Substitutions in a minibinder against a Tumebacillus dehydratase

The site on this 3-hydroxyacyl-ACP dehydratase from Tumebacillus posed a mixed chemical problem. A binder had to pair with the backbone of an exposed strand, from target Thr74 to Gly78, and also cover a surface where the aromatic Phe13 and Trp47 lay near the charged Glu51. All structures and outcomes here came from computation, and none was measured in a laboratory.

Target sequence: MDVKSILPHRAPFLFVAEVVEILPMERAEAISNLPSEAVQDNTVPLWYAAEFLAQTGALAVLAGRPGGERTLMTGIEGMRLLTEVPADRPLRAEVTVLGEKRGMGKRRGQVWQGATLVAEGVIWYARTWS

Starting binder, 82 residues: MEVSVFLYHPDAGVYVFIEVPDDRVTIIAFAADESRTLERFTGRFDPADGRRVTARFRVDGRDVEVTVTLVRDDRLRFEVTV

Predicted starting complex, target first:
Amino acid sequence: MDVKSILPHRAPFLFVAEVVEILPMERAEAISNLPSEAVQDNTVPLWYAAEFLAQTGALAVLAGRPGGERTLMTGIEGMRLLTEVPADRPLRAEVTVLGEKRGMGKRRGQVWQGATLVAEGVIWYARTWS
Amino acid sequence: MEVSVFLYHPDAGVYVFIEVPDDRVTIIAFAADESRTLERFTGRFDPADGRRVTARFRVDGRDVEVTVTLVRDDRLRFEVTV
């Protein structure tokens, strides 16, 4: 699956490298690019994890939709790093759609590195069109 | 709260970086096709104004307004108007 056919993001701000699973309006799972390609520090900052979750979740809510539809992150809730996260290994995101009403919704996200849960939070979103 | 987020606004082609260390908010907006910082705003949540901060920028010839609201201790709301 070509991530660029679904997401509007481009280098250097496209963080999804591989799609593992998309269940439209239910969940998505993805593997990140190597975070050290986008961050200067040895560790992954929260903004990288949050944006990675936002991009992964967008796959779930944009899959099967007409071209031109997009989403905008409109909020975060409980967004946190649970441990220090090395930037020299890829991340895996699991995102579950919690609900949507009138084109606005929220998704729960978890970011893993290997077997370790490293970040979590809720992403609020709204649909928009270009 | 110590939070940072990176938002893409697809209608304007603008990225907005928001950092909330403690009670301060730093907002940076820049054009999506040029990854350069164009303008930076730093403020504090105003308890008397719905606990929000509003920054206004001009990015690549467009007016951009970003409002960050602290809805509760662990929840932020973002509004980006172009």
């Amino acid at each position: 699956m070509d991530v660029k056919s679904i997401l509007p993001h481009r280098a250097p701000f496209l963080f999804v490298a591989e799609v593992v699973e998309i269940l439209p309006m239910e969940r998505a799972e993805a593997i990140s690019n190597l975070p050290s390609e986008a961050v200067q520090d040895n560790t992954v900052p929260l903004w990288y994890a949050a944006e990675f979750l936002a991009q992964t979740g967008a796959l779930a809510v944009l899959a099967g939709r007409p071209g031109g539809e997009r989403t905008l992150m409109t909020g975060i809730e409980g967004m946190r790093l649970l441990t220090e996260v090395p930037a020299d290994r890829p991340l895996r995101a699991e995102v579950t759609v919690l609900g949507e009403k009138r084109g606005m919704g929220k998704r729960r996200g978890q970011v893993w590195q290997g077997a370790t849960l490293v970040a979590e939070g809720v992403i609020w979103y709204a649909r928009t069109w270009s | 709260m110590e939070v940072s987020v990176f938002l893409y606004h697809p209608d304007a082609g603008v990225y907005v970086f928001i950092e909330v260390p403690d009670d301060r908010v730093t907002i940076i907006a820049f054009a999506a096709d040029e990854s350069r910082t164009l303008e930076r705003f730093t403020g504090r949540f105003d308890p008397a104004d719905g606990r929000r901060v509003t920054a206004r920028f001009r990015v690549d010839g467009r007016d951009v307004e970003v409002t960050v609201t602290l809805v509760r201790d662990d929840r932020l709301r973002f509004e980006v108007t172009v």

The starting binder met the target strand with its own seventh strand and laid its first strand across the aromatic surface. Each mutant was compared with the parent, meaning the best design up to that point.

In comparison to the parent, the binder carrying Tyr8Gln showed a predicted gain in affinity. On the first strand, tyrosine had rested against target Pro8 and His9. Glutamine touched target His9, Phe13 and Glu51, and hydrogen-bonded to Glu51 and the Phe13 backbone. Its flexible amide probably suited these polar groups better than a ring did. This mutant became the parent.

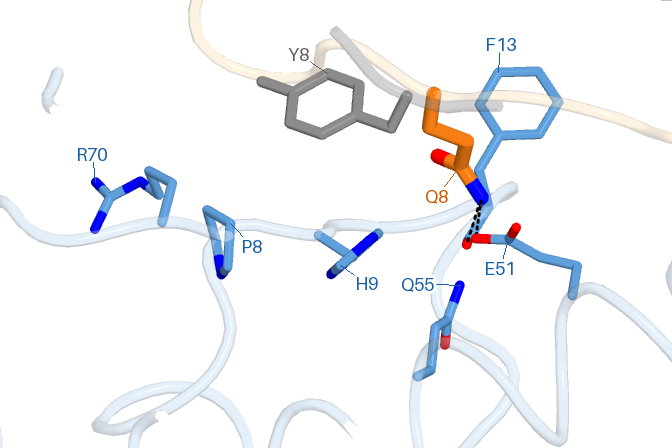
Binder Tyr8Gln near target Pro8, His9, Phe13 and Glu51, with the old side chain gray, the new one orange and target residues blue. Only one of the repeated predictions is pictured each time, with dashes for its possible hydrogen bonds; the text follows the consensus of the predictions, so the two can differ.

Gly50Pro was computed to be unfavorable for binding. Neither residue made steady contact with the target from this loop, although the distant binder Pro10 traded target Pro8 and His9 for Arg70. Proline may have strained the loop, but the contacts did not explain the loss.

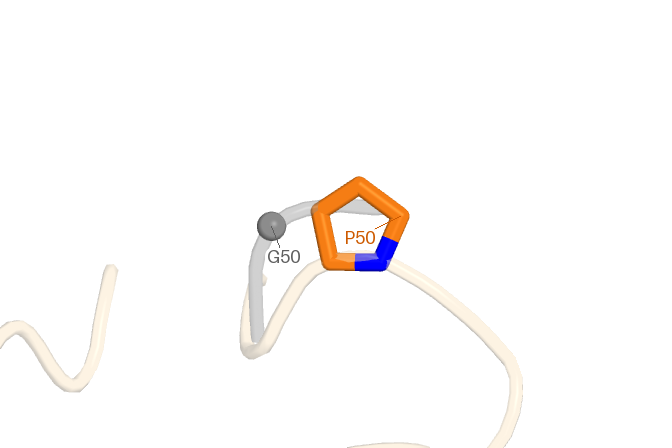
Binder Gly50Pro, with no target residue close enough to draw.

For the Phe78Tyr mutant, predicted binding was far worse. On the seventh strand, phenylalanine had lain against target Thr74, Gly75 and Ile76 and made a backbone hydrogen bond with Thr74. With tyrosine, no reliable binding arrangement emerged, suggesting that this spot could not accommodate an added hydroxyl.

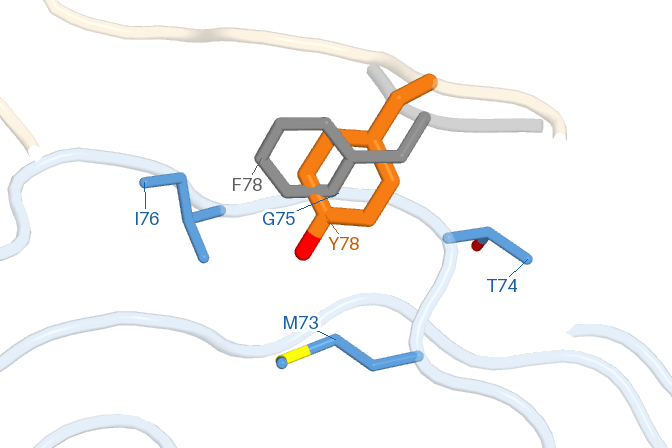
Binder Phe78Tyr beside target Met73, Thr74, Gly75 and Ile76.

If tested, Gln8His would be expected to fall behind the parent. Histidine touched target Pro8 and His9, as tyrosine had, and gave up the hydrogen bonds to Phe13 and Glu51. Binder Asp11 also lost its salt bridge with target Arg70. Though polar, the ring apparently could not reproduce glutamine's geometry.

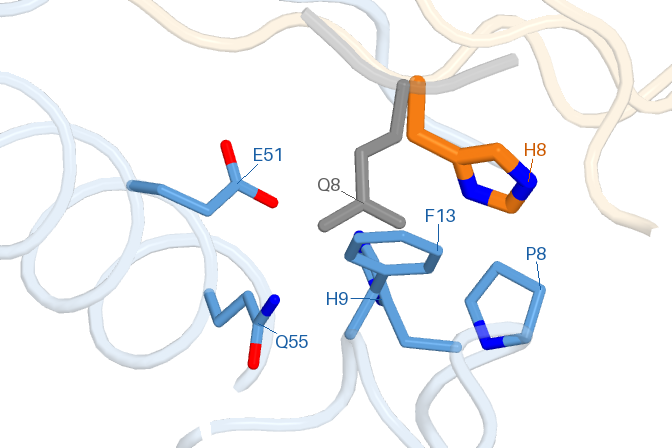
Binder Gln8His among target Pro8, His9, Phe13 and Glu51.

Relative to the parent, Asp74Pro brought a large loss of predicted affinity. The loop aspartate had sat near the like charge of target Glu77, but had also formed a backbone hydrogen bond with Gly78. The mutant could not be placed with confidence. Proline, rigid and lacking an amide hydrogen, probably disrupted that pairing.

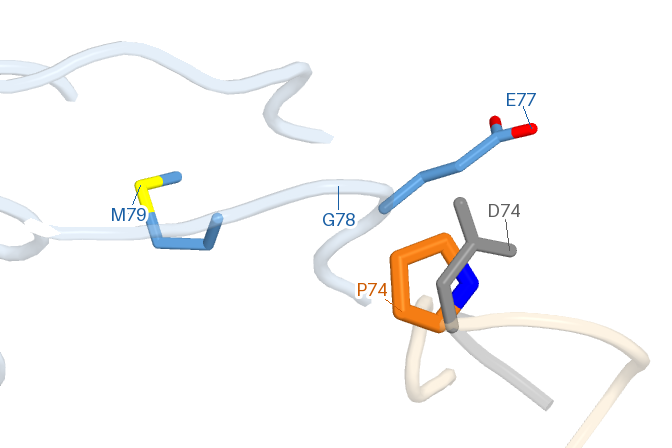
Binder Asp74Pro, laid onto the parent's pose, near target Glu77, Gly78 and Met79.

Phe6Leu had essentially no effect on modelled binding, and the parent was retained. Leucine covered target Phe13 and Trp47 from the first strand as phenylalanine had, so an aromatic ring seemed dispensable. Binder Gln8 lost its hydrogen bonds here without evident cost, a caution against explaining every result through them.

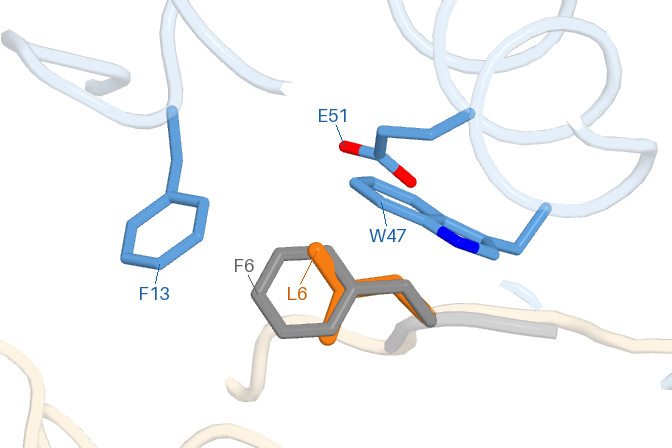
Binder Phe6Leu with target Phe13, Trp47 and Glu51.

The Phe6Gln interface was predicted to bind far worse. Glutamine left target Phe13 and Trp47 and only grazed Glu51, the binder shifted, and its Gln8 again lost hydrogen bonds. Set beside leucine, this suggested that position 6 needed a hydrophobic side chain between the target's rings.

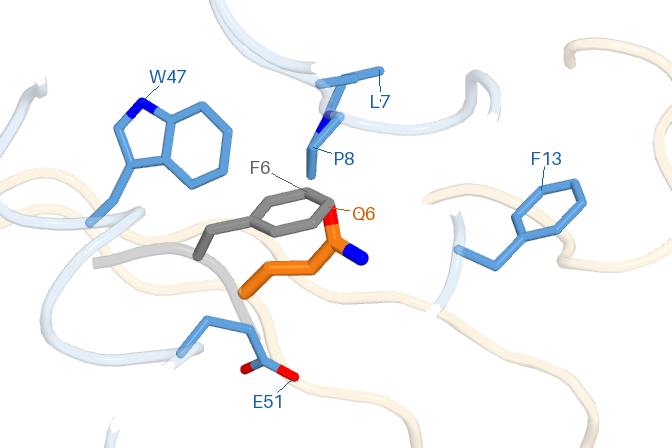
Binder Phe6Gln near target Phe13, Trp47 and Glu51.

Tyr15Glu would be expected to finish far behind the parent. Tyrosine had reached from the second strand to target Phe13, whereas glutamate found no lasting contact, and binder Gln8 came away from target Glu51. A charged group was probably a poor cover for the phenyl ring.

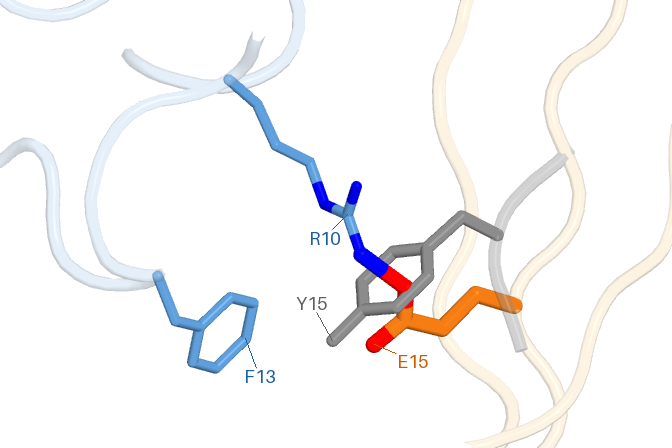
Binder Tyr15Glu with target Arg10 and Phe13.

Against the parent, the binder carrying Leu76Met lost predicted affinity. Methionine kept the seventh strand's backbone hydrogen bond with target Ile76 but no longer packed against that residue. Branched leucine seemed to supply a fit that backbone pairing alone could not replace.

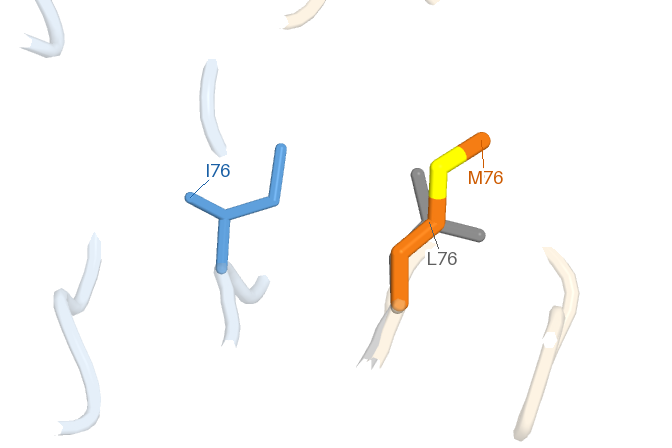
Binder Leu76Met opposite target Ile76.

Ser4Val was unfavorable in the predictions. Both residues touched target Trp47 from the first strand, but with valine, binder Gln8 lost its contacts with target His9 and Phe13. Serine had hydrogen-bonded to the Trp47 backbone in the starting design, though not steadily in this parent, so its hydroxyl may have mattered.

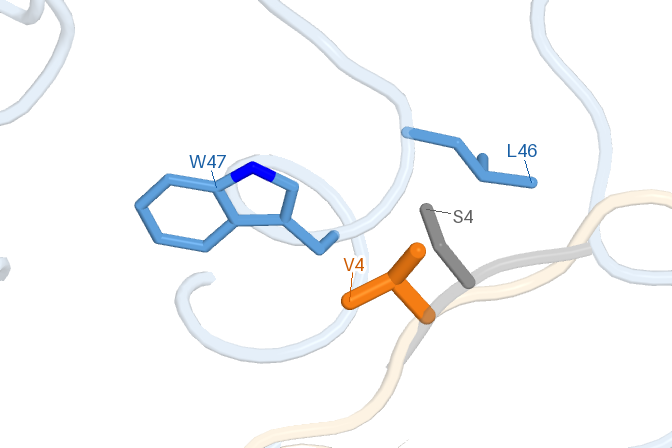
Binder Ser4Val beside target Leu46 and Trp47.

The Ser4Thr mutant was also modelled as binding worse. Threonine retained a hydroxyl and the contact with target Trp47, while binder Pro10 and Asp11 lost touch with target His9 and Arg70, respectively. A hydroxyl alone was evidently insufficient, and the extra methyl may have been awkward here.

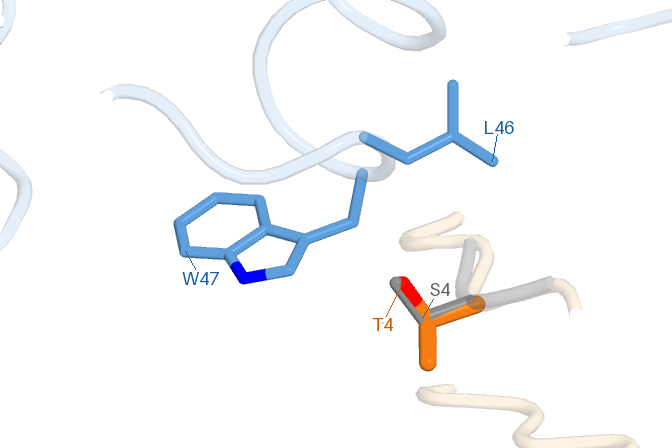
Binder Ser4Thr beside target Leu46 and Trp47.

In a test, Arg75Tyr would be expected to come out level with the parent, and it was not carried forward. Both residues lay against target Glu77 and Trp124 from the seventh strand. Surface contact therefore seemed to matter more here than positive charge.

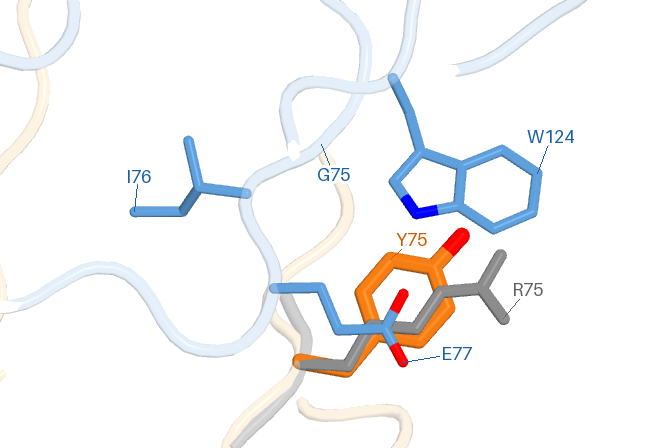
Binder Arg75Tyr near target Glu77 and Trp124.

Compared with the parent, Val5Tyr showed a large drop in computed affinity. Valine had fitted against target Ile76 from the first strand. Tyrosine met target Met73 instead and the binder changed position, probably because the ring was too large for valine's space.

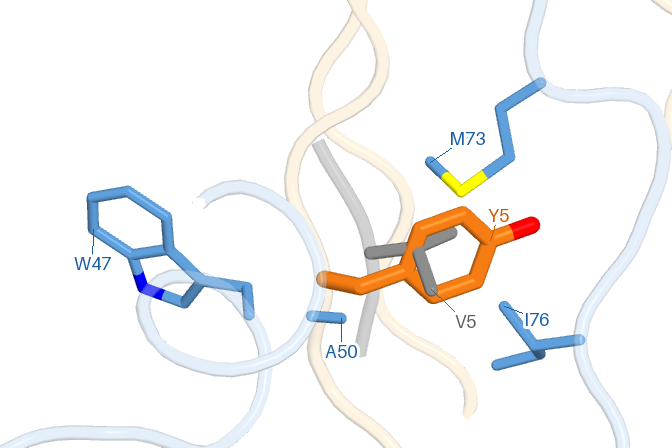
Binder Val5Tyr among target Trp47, Ala50, Met73 and Ile76.

Glu2Ser was predicted to be about neutral, and the parent stood. Either residue only brushed target Leu46 from the binder's amino-terminal end, so the charge at this peripheral position appeared to matter little.

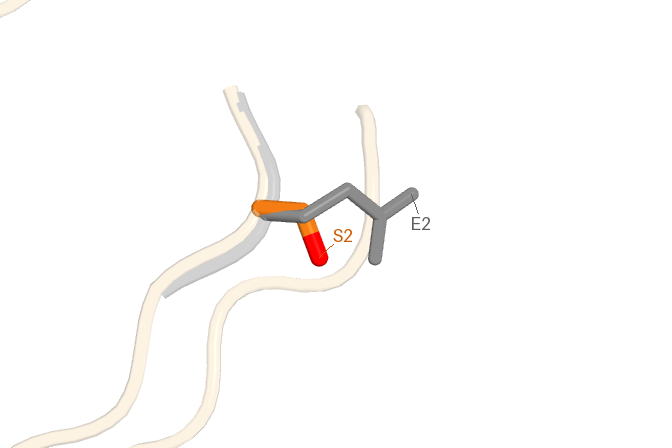
Binder Glu2Ser, with no target residue close enough to draw.

For Phe17Trp, modelled binding was worse. The second-strand residue still touched target Trp47, but binder Phe6 lost its own contact with that ring, and binder Gln8 lost its hydrogen bond to the target Phe13 backbone. The larger indole may have crowded its neighbors.

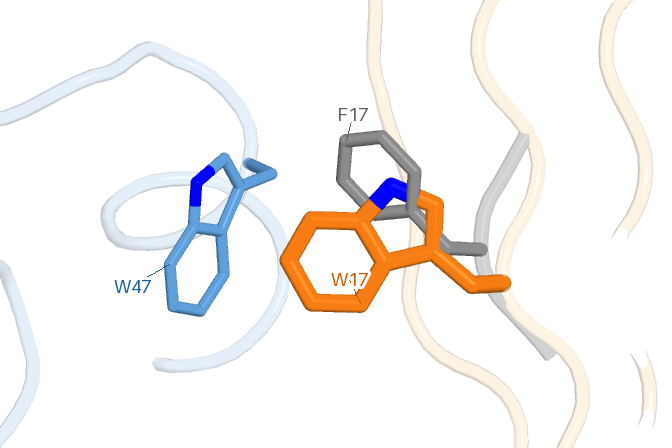
Binder Phe17Trp against target Trp47.

Ser4Glu would be expected to trail the parent. Glutamate kept the contact with target Trp47, while binder Gln8 lost touch with target Phe13 and Glu51. Like valine and threonine, it was larger than serine and may have disturbed how the first strand sat.

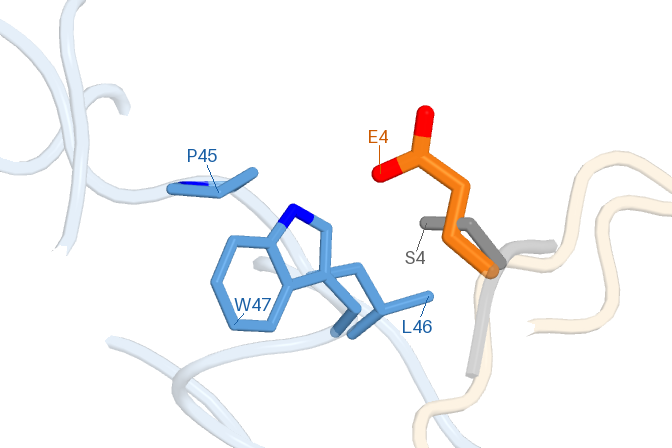
Binder Ser4Glu near target Pro45, Leu46 and Trp47.

In comparison to the parent, the binder carrying Pro10Ile gained predicted affinity. Both loop residues packed against target Pro8 and His9. Binder Phe6 gained contact with target Glu51, while binder Gln8 left target His9. Isoleucine may have fitted more closely or freed the loop backbone, but the contacts did not settle this. The mutant became the parent, carrying Tyr8Gln with it.

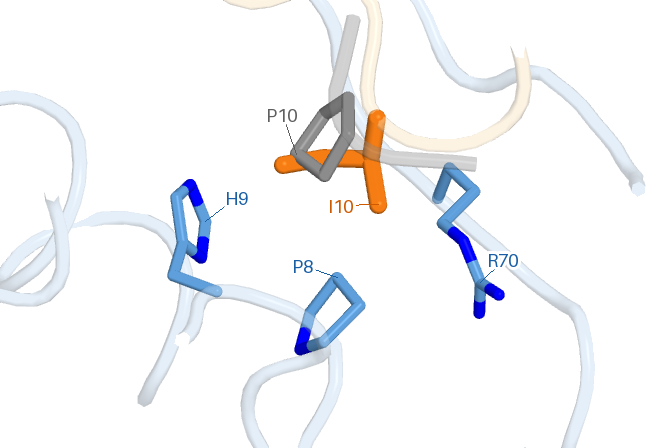
Binder Pro10Ile with target Pro8, His9 and Arg70.

Ser4Ala was computed to be unfavorable. In the new parent, serine packed against target Trp47 and hydrogen-bonded to its backbone through both main chain and side chain. Alanine barely reached target Leu46 and Trp47. Taken with the larger replacements, this suggested that serine's small size and hydroxyl were needed together.

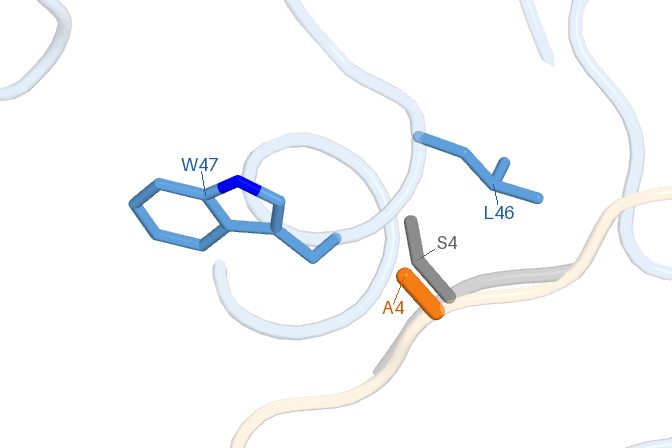
Binder Ser4Ala beside target Leu46 and Trp47.

The Gln8Val interface was predicted to bind far worse. Valine made only glancing contact with target Glu51 and Leu72, losing the hydrogen bonds to Glu51 and the Phe13 backbone. Short and nonpolar, it presumably neither satisfied those groups nor filled the space as the rings had.

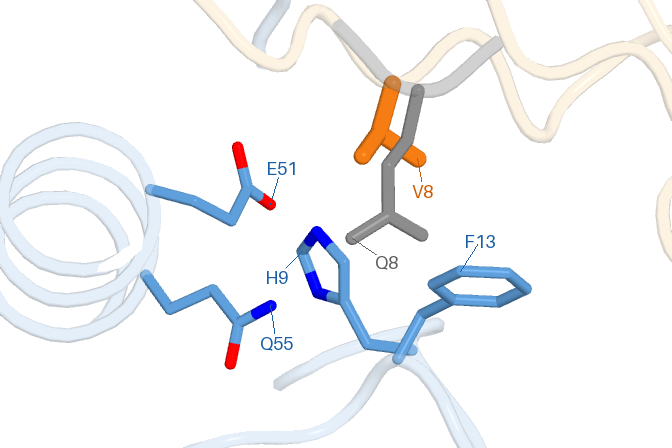
Binder Gln8Val near target His9, Phe13, Glu51 and Gln55.

The best design combined Tyr8Gln and Pro10Ile. It was predicted to bind far better than the starting binder, with a confidently modelled interface.

Final binder: MEVSVFLQHIDAGVYVFIEVPDDRVTIIAFAADESRTLERFTGRFDPADGRRVTARFRVDGRDVEVTVTLVRDDRLRFEVTV

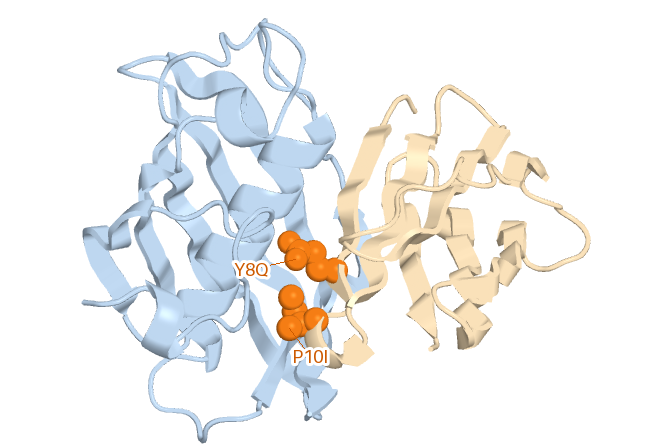
The whole final complex, with the target pale blue, the binder pale orange and the substituted side chains as orange spheres.

Along the target strand, the predictions favored backbone pairing from binder positions 74, 76 and 78 to target Gly78, Ile76 and Thr74. They also favored closely fitted nonpolar side chains around target Ile76, namely binder Val5, Leu76 and Phe78. Proline at 74, methionine at 76 and tyrosine at 5 or 78 were best avoided.

Over target Phe13 and Trp47, the predictions favored phenylalanine or leucine at binder position 6, tyrosine at 15 and phenylalanine at 17, and disfavored glutamine, glutamate and tryptophan at those respective positions. The preferred polar residues were binder Ser4 at the target Trp47 backbone and binder Gln8 between target Glu51 and the Phe13 backbone, each outperforming every alternative tried. Isoleucine was preferred to proline at binder position 10, against target Pro8 and His9. Binder positions 2 and 75 tolerated the substitutions tried, whereas proline at 50 was disfavored even away from the interface.